Researcher: The target is a HicB family antitoxin from a type II toxin-antitoxin system of a Bacteroidales bacterium: MKKKVTAVIETGPDHRYSIYSCDECLPYGVIGTGDTIPEAKEDFMCAYEEVKASIVESGEPFIDAEFVFRYDIPSFLQEFAYAFTLSGLERITGINQKQLGHYVSGYRKPSAKTIRRMEEGIHKFCEHLSEIHFVGV

The starting design is an 85-residue minibinder: NPGDIVFAIIYRVQKRLPPEEREAFGKVIGEVFEFAEEDLDEEDFREFIDRAMDEVFDFDDMHPATVHIVRFAARKIMQYARKRQ

Computed backbone of the complex, before any changes:
């Protein structure tokens, strides 16, 4: 049986991604890094398998984890900058684009309410995209 | 071997950190091992870790993930050491 565990996606000052998991119910933590989120996730899963192998080899019981990857706002905005302008994200989320810029720079951290609004806006936008059908040929 | 789990965690974390953060990680973890056999309460241990982190890390130039994983590793080392006593 696997324990559901949050793995947090963050960026550092070098703009590389770091993914970490620090669940108090587990005897182990995991970190992975990369220039892209797919690379960081791959490295994170590699680290997890290495830790698992070490614990199993030691003869100690291993508690399996099932990771749920969650973005911080700066890492999301950095990853998806190719697809969204800040003004476009304002239209989608209702969050002022100057506020979004402050989150990217780290000048201000978003509240839990703001994070929820951002997530809801993005999900609603994705839902609208999935309903698109074109006329003609 | 009861030390293998702690070593495995430390090694797997350390090898994935940027070089300068790797050195800082080692210094904090080394201090934790020195205090691992002391009979500290939870508050005293937390203050020790926070002070050790503040002395070693420049938080403005580091990945936030490194800070989180160092604190986590330190806590697990102490929990492991206390169970052995």

Where do they meet?

Modeller: Binder helix 1 lies against a target helix carrying Asp43, Glu50 and Ile55. Binder helix 4 and the loop before it cover the neighbouring strands and loops, including the target's Tyr20, Glu24 and Tyr28. All structures and outcomes here are computed, not measured.

Researcher: The starting design is the current lead. Which direction does binding move with R12K and A65H?

Modeller: Sharply downward in the prediction, with no reliable pose. Arg12 in helix 1 normally forms a salt bridge with the target's Glu50 and a hydrogen bond to Ser54. Ala65 in helix 4 sits against the target's Tyr20, where histidine may be too bulky. Either mutation could be responsible.

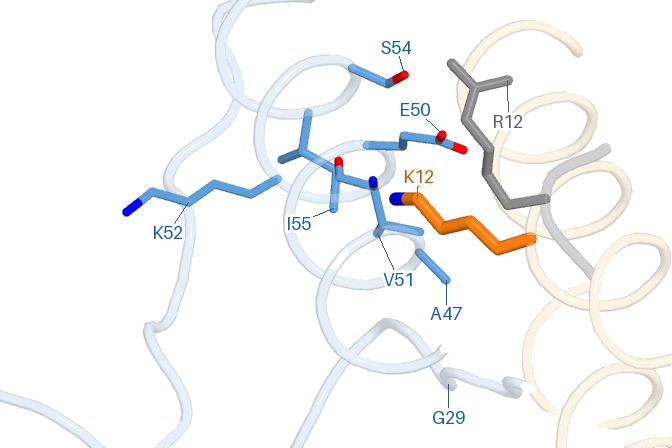
R12K overlaid on the earlier pose near target Glu50, Val51 and Ser54, with the old side chain gray, the new one orange and target residues blue. Here and below, any dashes link polar atoms that lie close in one sampled model; the text counts only contacts that most of the models share.

Researcher: Does R16H lose or gain affinity?

Modeller: It loses predicted affinity, and its placement becomes uncertain. Arg16 in helix 1 pairs with the target's Asp43 and Glu50. Histidine is shorter and mostly uncharged, so this design probably misses those salt bridges.

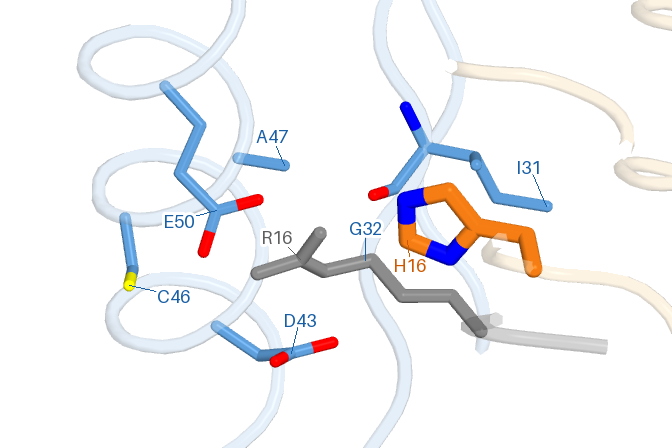
R16H with target Ile31, Asp43 and Glu50.

Researcher: Does P64D strengthen the binder's hold?

Modeller: No, modelled binding gets much weaker, with no trustworthy pose. Pro64 begins helix 4 and rests on the target's Glu10. Aspartate removes a rigid ring and brings a negative charge near another, either of which might unsettle this design.

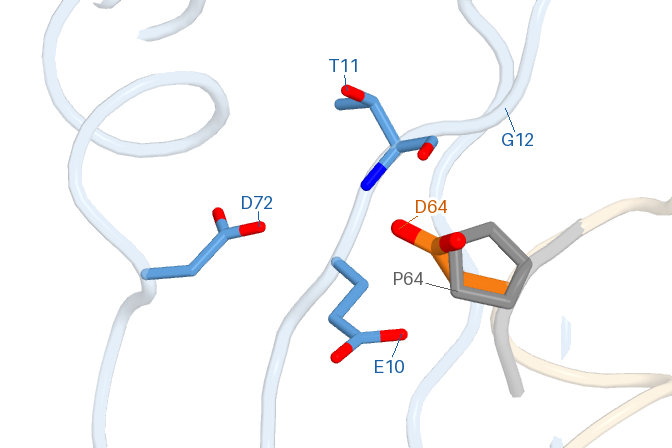
P64D overlaid on the earlier pose near target Glu10, Thr11 and Gly12.

Researcher: Which way does M62K move binding?

Modeller: Far downward, by the prediction, and the docking is unresolved. Met62, in the loop before helix 4, only grazes the target's Pro13, so its contacts don't explain the drop.

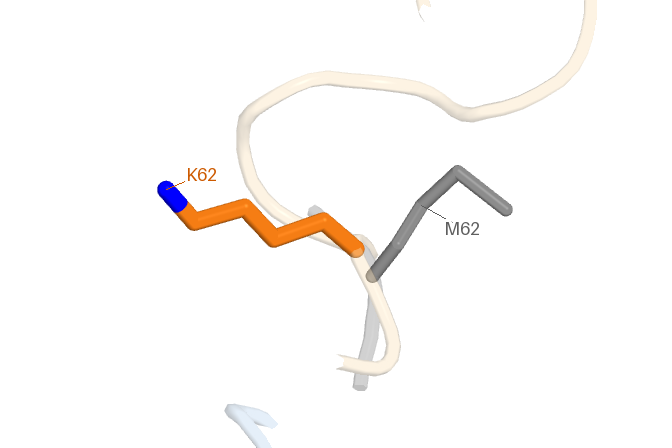
M62K, with no target residue close enough to draw.

Researcher: Is affinity lost or gained with R16H and H68S together?

Modeller: Much of the predicted affinity is lost, along with any dependable pose. His68 in helix 4 lies against the target's Tyr20 and hydrogen-bonds to it, while serine offers little surface for packing. The drop exceeds that of R16H alone, suggesting that H68S adds a cost.

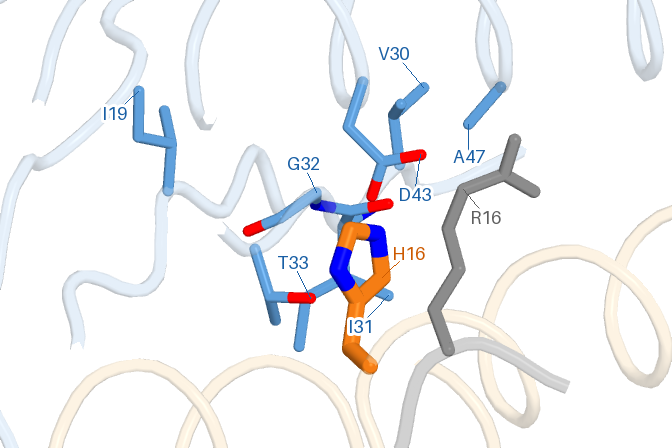
R16H overlaid on the earlier pose near target Ile31, Asp43 and Ala47.

Researcher: Do R12K and R75N tighten the hold?

Modeller: No, binding is expected to be far weaker, and the binder has no clear placement. Asparagine cannot replace the salt bridge from Arg75 in helix 4 to the target's Glu24. Lys12 keeps its charge but loses arginine's broad hydrogen-bonding tip. R12K features in two large drops, though never alone.

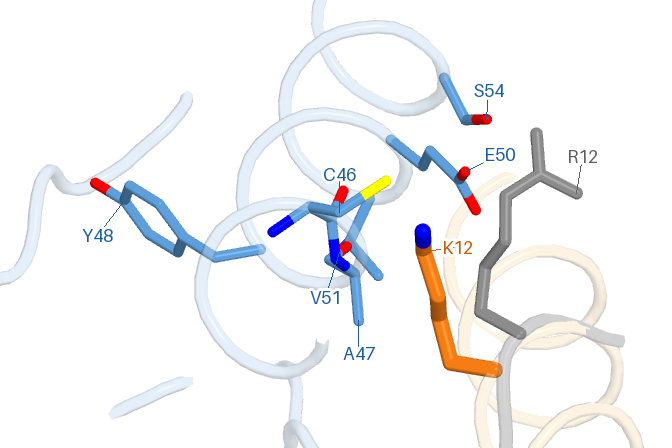
R12K overlaid on the earlier pose near target Glu50, Val51 and Ser54.

Researcher: Where does binding go with R75F?

Modeller: Downward, in the model. The salt bridge to the target's Glu24 disappears, and phenylalanine finds no lasting partner. Helix 1 also loses packing on the target's Ile31, Asp43 and Ile55, although binder Ile69 picks up Ile31. The cost may therefore lie partly away from the mutation.

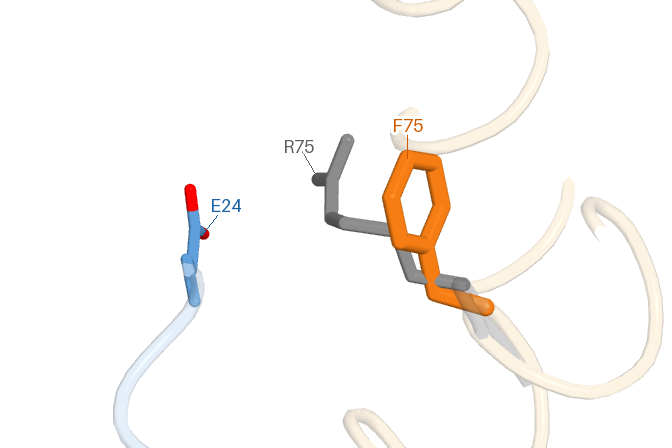
R75F with target Glu24.

Researcher: Does F72M lose or gain affinity?

Modeller: It loses heavily in predicted affinity and has no convincing pose. Phe72 in helix 4 covers the target's Cys22, Asp23, Tyr28 and Gly29. Methionine is also hydrophobic, so the patch seems to need the ring's broad, rigid shape.

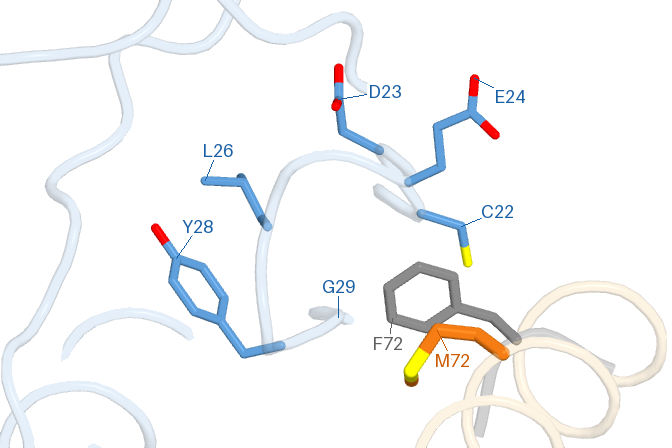
F72M with target Cys22, Asp23, Tyr28 and Gly29.

Researcher: Do H63F and I69L strengthen binding?

Modeller: No, computed binding gets weaker. At loop position 63, phenylalanine packs widely but gives up histidine's hydrogen bonds to the target's Asp14 and Ser18. Leu69 in helix 4 keeps the target's Cys22 and Gly29 and adds Tyr20 and Ile31. Binder Ala65 also loses its backbone hydrogen bond to the target's Glu10. The lost polar contacts may outweigh the extra packing, but the mutations cannot be separated.

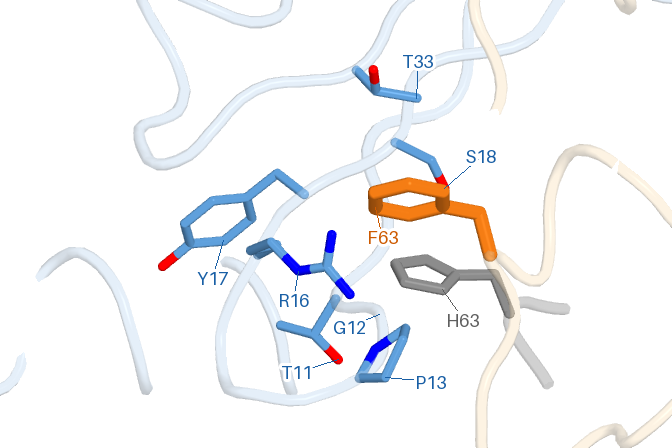
H63F with target Gly12, Pro13, Arg16 and Ser18.

Researcher: Which direction do N1G and H68F take it?

Modeller: Predicted binding stays about flat, so neither is kept. The binder's terminal Asn1 only brushes the target's Ser58, and glycine makes no stable contact. Phe68 loses the hydrogen bond to the target's Tyr20 but still packs there, adding Ser21, Gly29 and Ile31. That wider packing may offset the losses, which include binder Arg12's salt bridge.

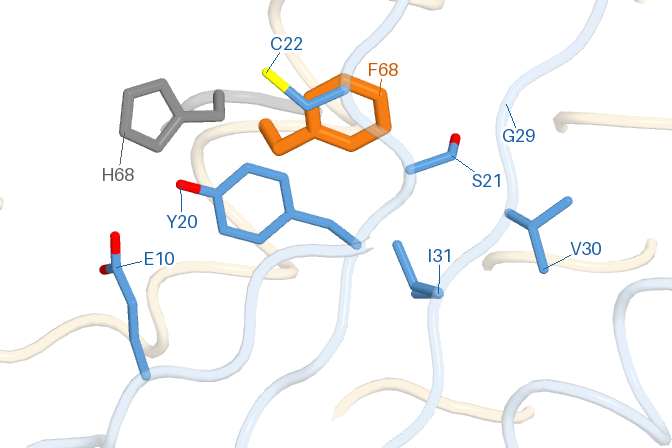
H68F with target Tyr20, Ser21, Gly29 and Ile31.

Researcher: Do P64D and A73Y together lose or gain affinity?

Modeller: They gain a great deal of predicted affinity, and this design becomes the current lead. Ala73 in helix 4 has no regular partner, whereas tyrosine reaches the target's Tyr28 and Gly29 and hydrogen-bonds to the Gly29 backbone. Asp64 sits near the like charge of the target's Glu10. In helix 1, Ile9 gains the target's Ile55, while Arg12 loses its salt bridge. Since P64D alone is so costly, Tyr73 probably drives the gain, though it is not tried without Asp64.

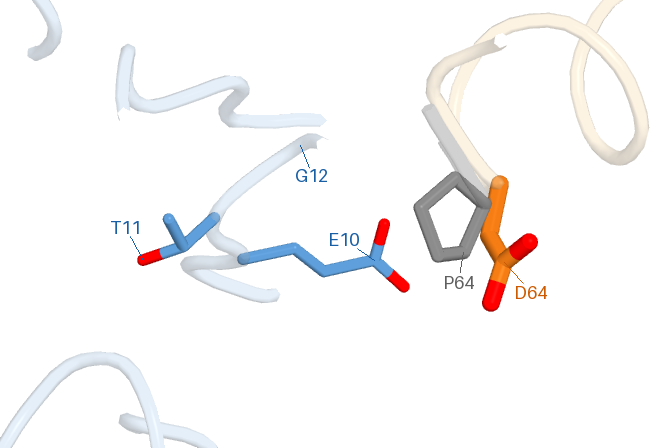
P64D with target Glu10, Thr11 and Gly12.

Researcher: Does R16H strengthen the hold of this new lead?

Modeller: Yes, modelled binding strengthens, and R16H is carried forward with P64D and A73Y. His16 replaces the salt bridges to the target's Asp43 and Glu50 with hydrogen bonds. It keeps the packing on Ile31, Cys46 and Ala47, and its backbone bonds to the target's Thr33. The same mutation weakens the starting design's prediction, so histidine may fit only once helix 4 is better anchored.

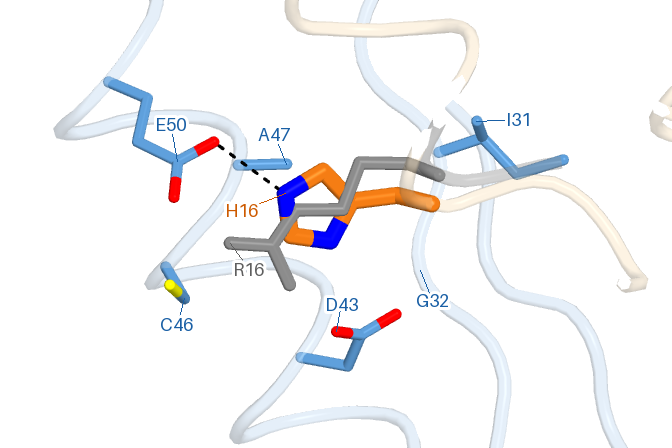
R16H with target Ile31, Asp43, Cys46 and Glu50.

Researcher: Which way does binding move with H68M and F72V?

Modeller: Steeply downward in the prediction, leaving no credible pose. Helix 4 loses two rings: His68 against the target's Tyr20, and Phe72 across its Cys22, Glu24, Pro27, Tyr28 and Gly29. Small, branched valine probably cannot cover that patch, which agrees with F72M, but H68M may contribute too.

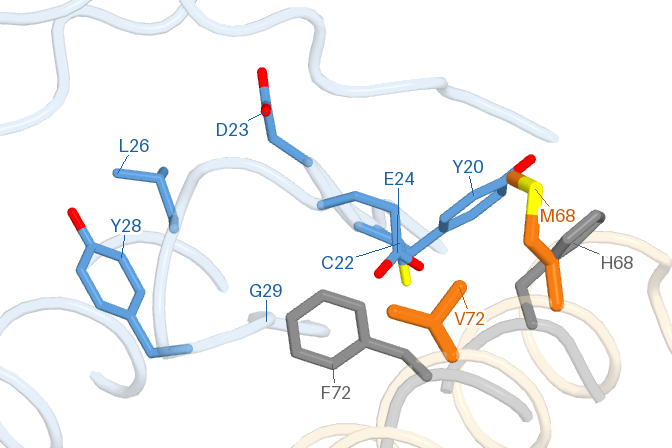
F72V and H68M overlaid on the earlier pose near target Tyr20, Cys22 and Tyr28.

Researcher: Does A8K lose or gain affinity?

Modeller: Neither, as far as the prediction shows, and the current lead stays. Position 8 in helix 1 makes no sustained contact as alanine or lysine, so the added charge apparently finds no partner.

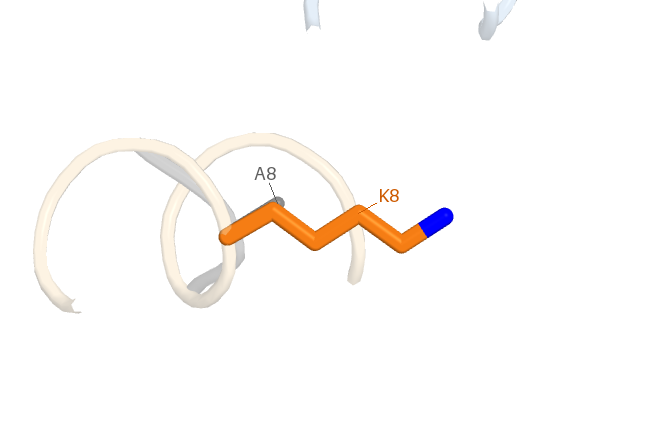
A8K, with no target residue near enough to show.

Researcher: Do H16I and H63D strengthen binding?

Modeller: No, it is predicted to be much weaker. Ile16 touches only the target's Ile31, losing the hydrogen bonds to Thr33, Asp43 and Glu50. Asp63 still bonds to the target's Ser18 but loses histidine's packing and its bond to Asp14, a likely source of repulsion. Binder Ile9 also leaves the target's Val51 and Ile55. Both mutations remove partners for acidic residues, so either could account for the drop.

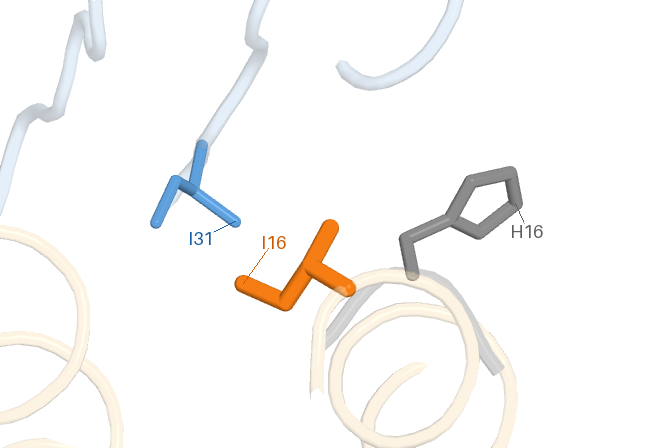
H16I with target Ile31, the old binder overlaid on the new pose.

Researcher: In which direction does R75M move binding?

Modeller: Computed binding stays roughly level, and the mutation is not kept. Methionine gives up the salt bridge to the target's Glu24 and forms no lasting contact. That bridge appears dispensable in the current lead, so the cost of R75F may reflect its ring or the earlier background.

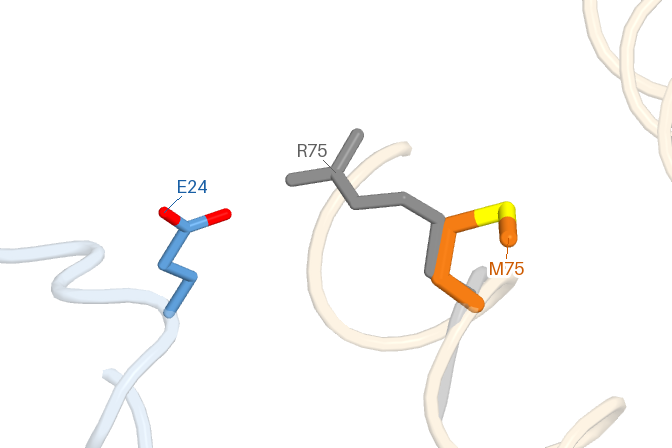
R75M with target Glu24.

Researcher: Is affinity lost or gained with N1Y and L17F?

Modeller: Predicted affinity is lost. Unlike Asn1, Tyr1 packs on the target's Pro27, Ile55 and Glu60 and hydrogen-bonds to the Pro61 backbone. In the loop after helix 1, Phe17 touches the target's Ile31 just as leucine does. However, binder Ile5 loses the target's Ile55, and binder Ile69 loses Ile31. The larger rings may displace existing packing, though the contacts don't settle the cause.

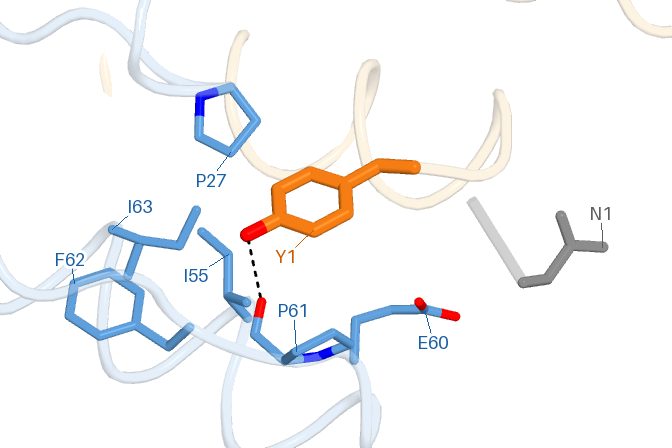
N1Y with target Pro27, Ile55, Glu60 and Pro61, the old binder overlaid on the new pose.

Researcher: Which design is best overall?

Modeller: The one from step 12, carrying R16H, P64D and A73Y. It is predicted to bind far better than the start, with a confidently modelled interface: NPGDIVFAIIYRVQKHLPPEEREAFGKVIGEVFEFAEEDLDEEDFREFIDRAMDEVFDFDDMHDATVHIVRFYARKIMQYARKRQ

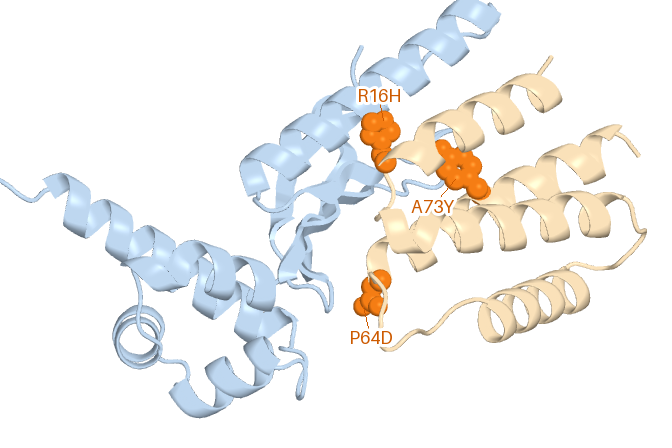
The final complex, with the target pale blue, the binder pale orange and the side chains that differ from the start as orange spheres.

Researcher: What does this target want from a binder?

Modeller: The predictions favor aromatic rings along helix 4. Phe72 and Tyr73 cover the patch around the target's Tyr28 and Gly29, with the tyrosine also bonding to its backbone. Binder position 68 seems to suit a ring, histidine or phenylalanine, against the target's Tyr20. In the best design, hydrophobic Ile5, Ile9, Leu17 and Ile69 supply further packing around the target's Ile55 and Ile31.

Beside the target's acids, the predictions favor hydrogen-bonding side chains: His63 for its Asp14 and Ser18, and His16 for its Asp43 and Glu50. His16 helps only with Asp64 and Tyr73 in place; without them, arginine does better. Binder Met62 is worth keeping, as are Arg12 and Ala65 on less direct evidence, while positions 8 and 75 allow some freedom in the improved design.

The predictions argue against removing the ring at 72, introducing Asp64 alone, or replacing the histidines at 16 and 63 with side chains that lose their hydrogen bonds. Extra contacts do not guarantee a predicted gain, and a mutation's effect can reverse when the rest of the binder changes.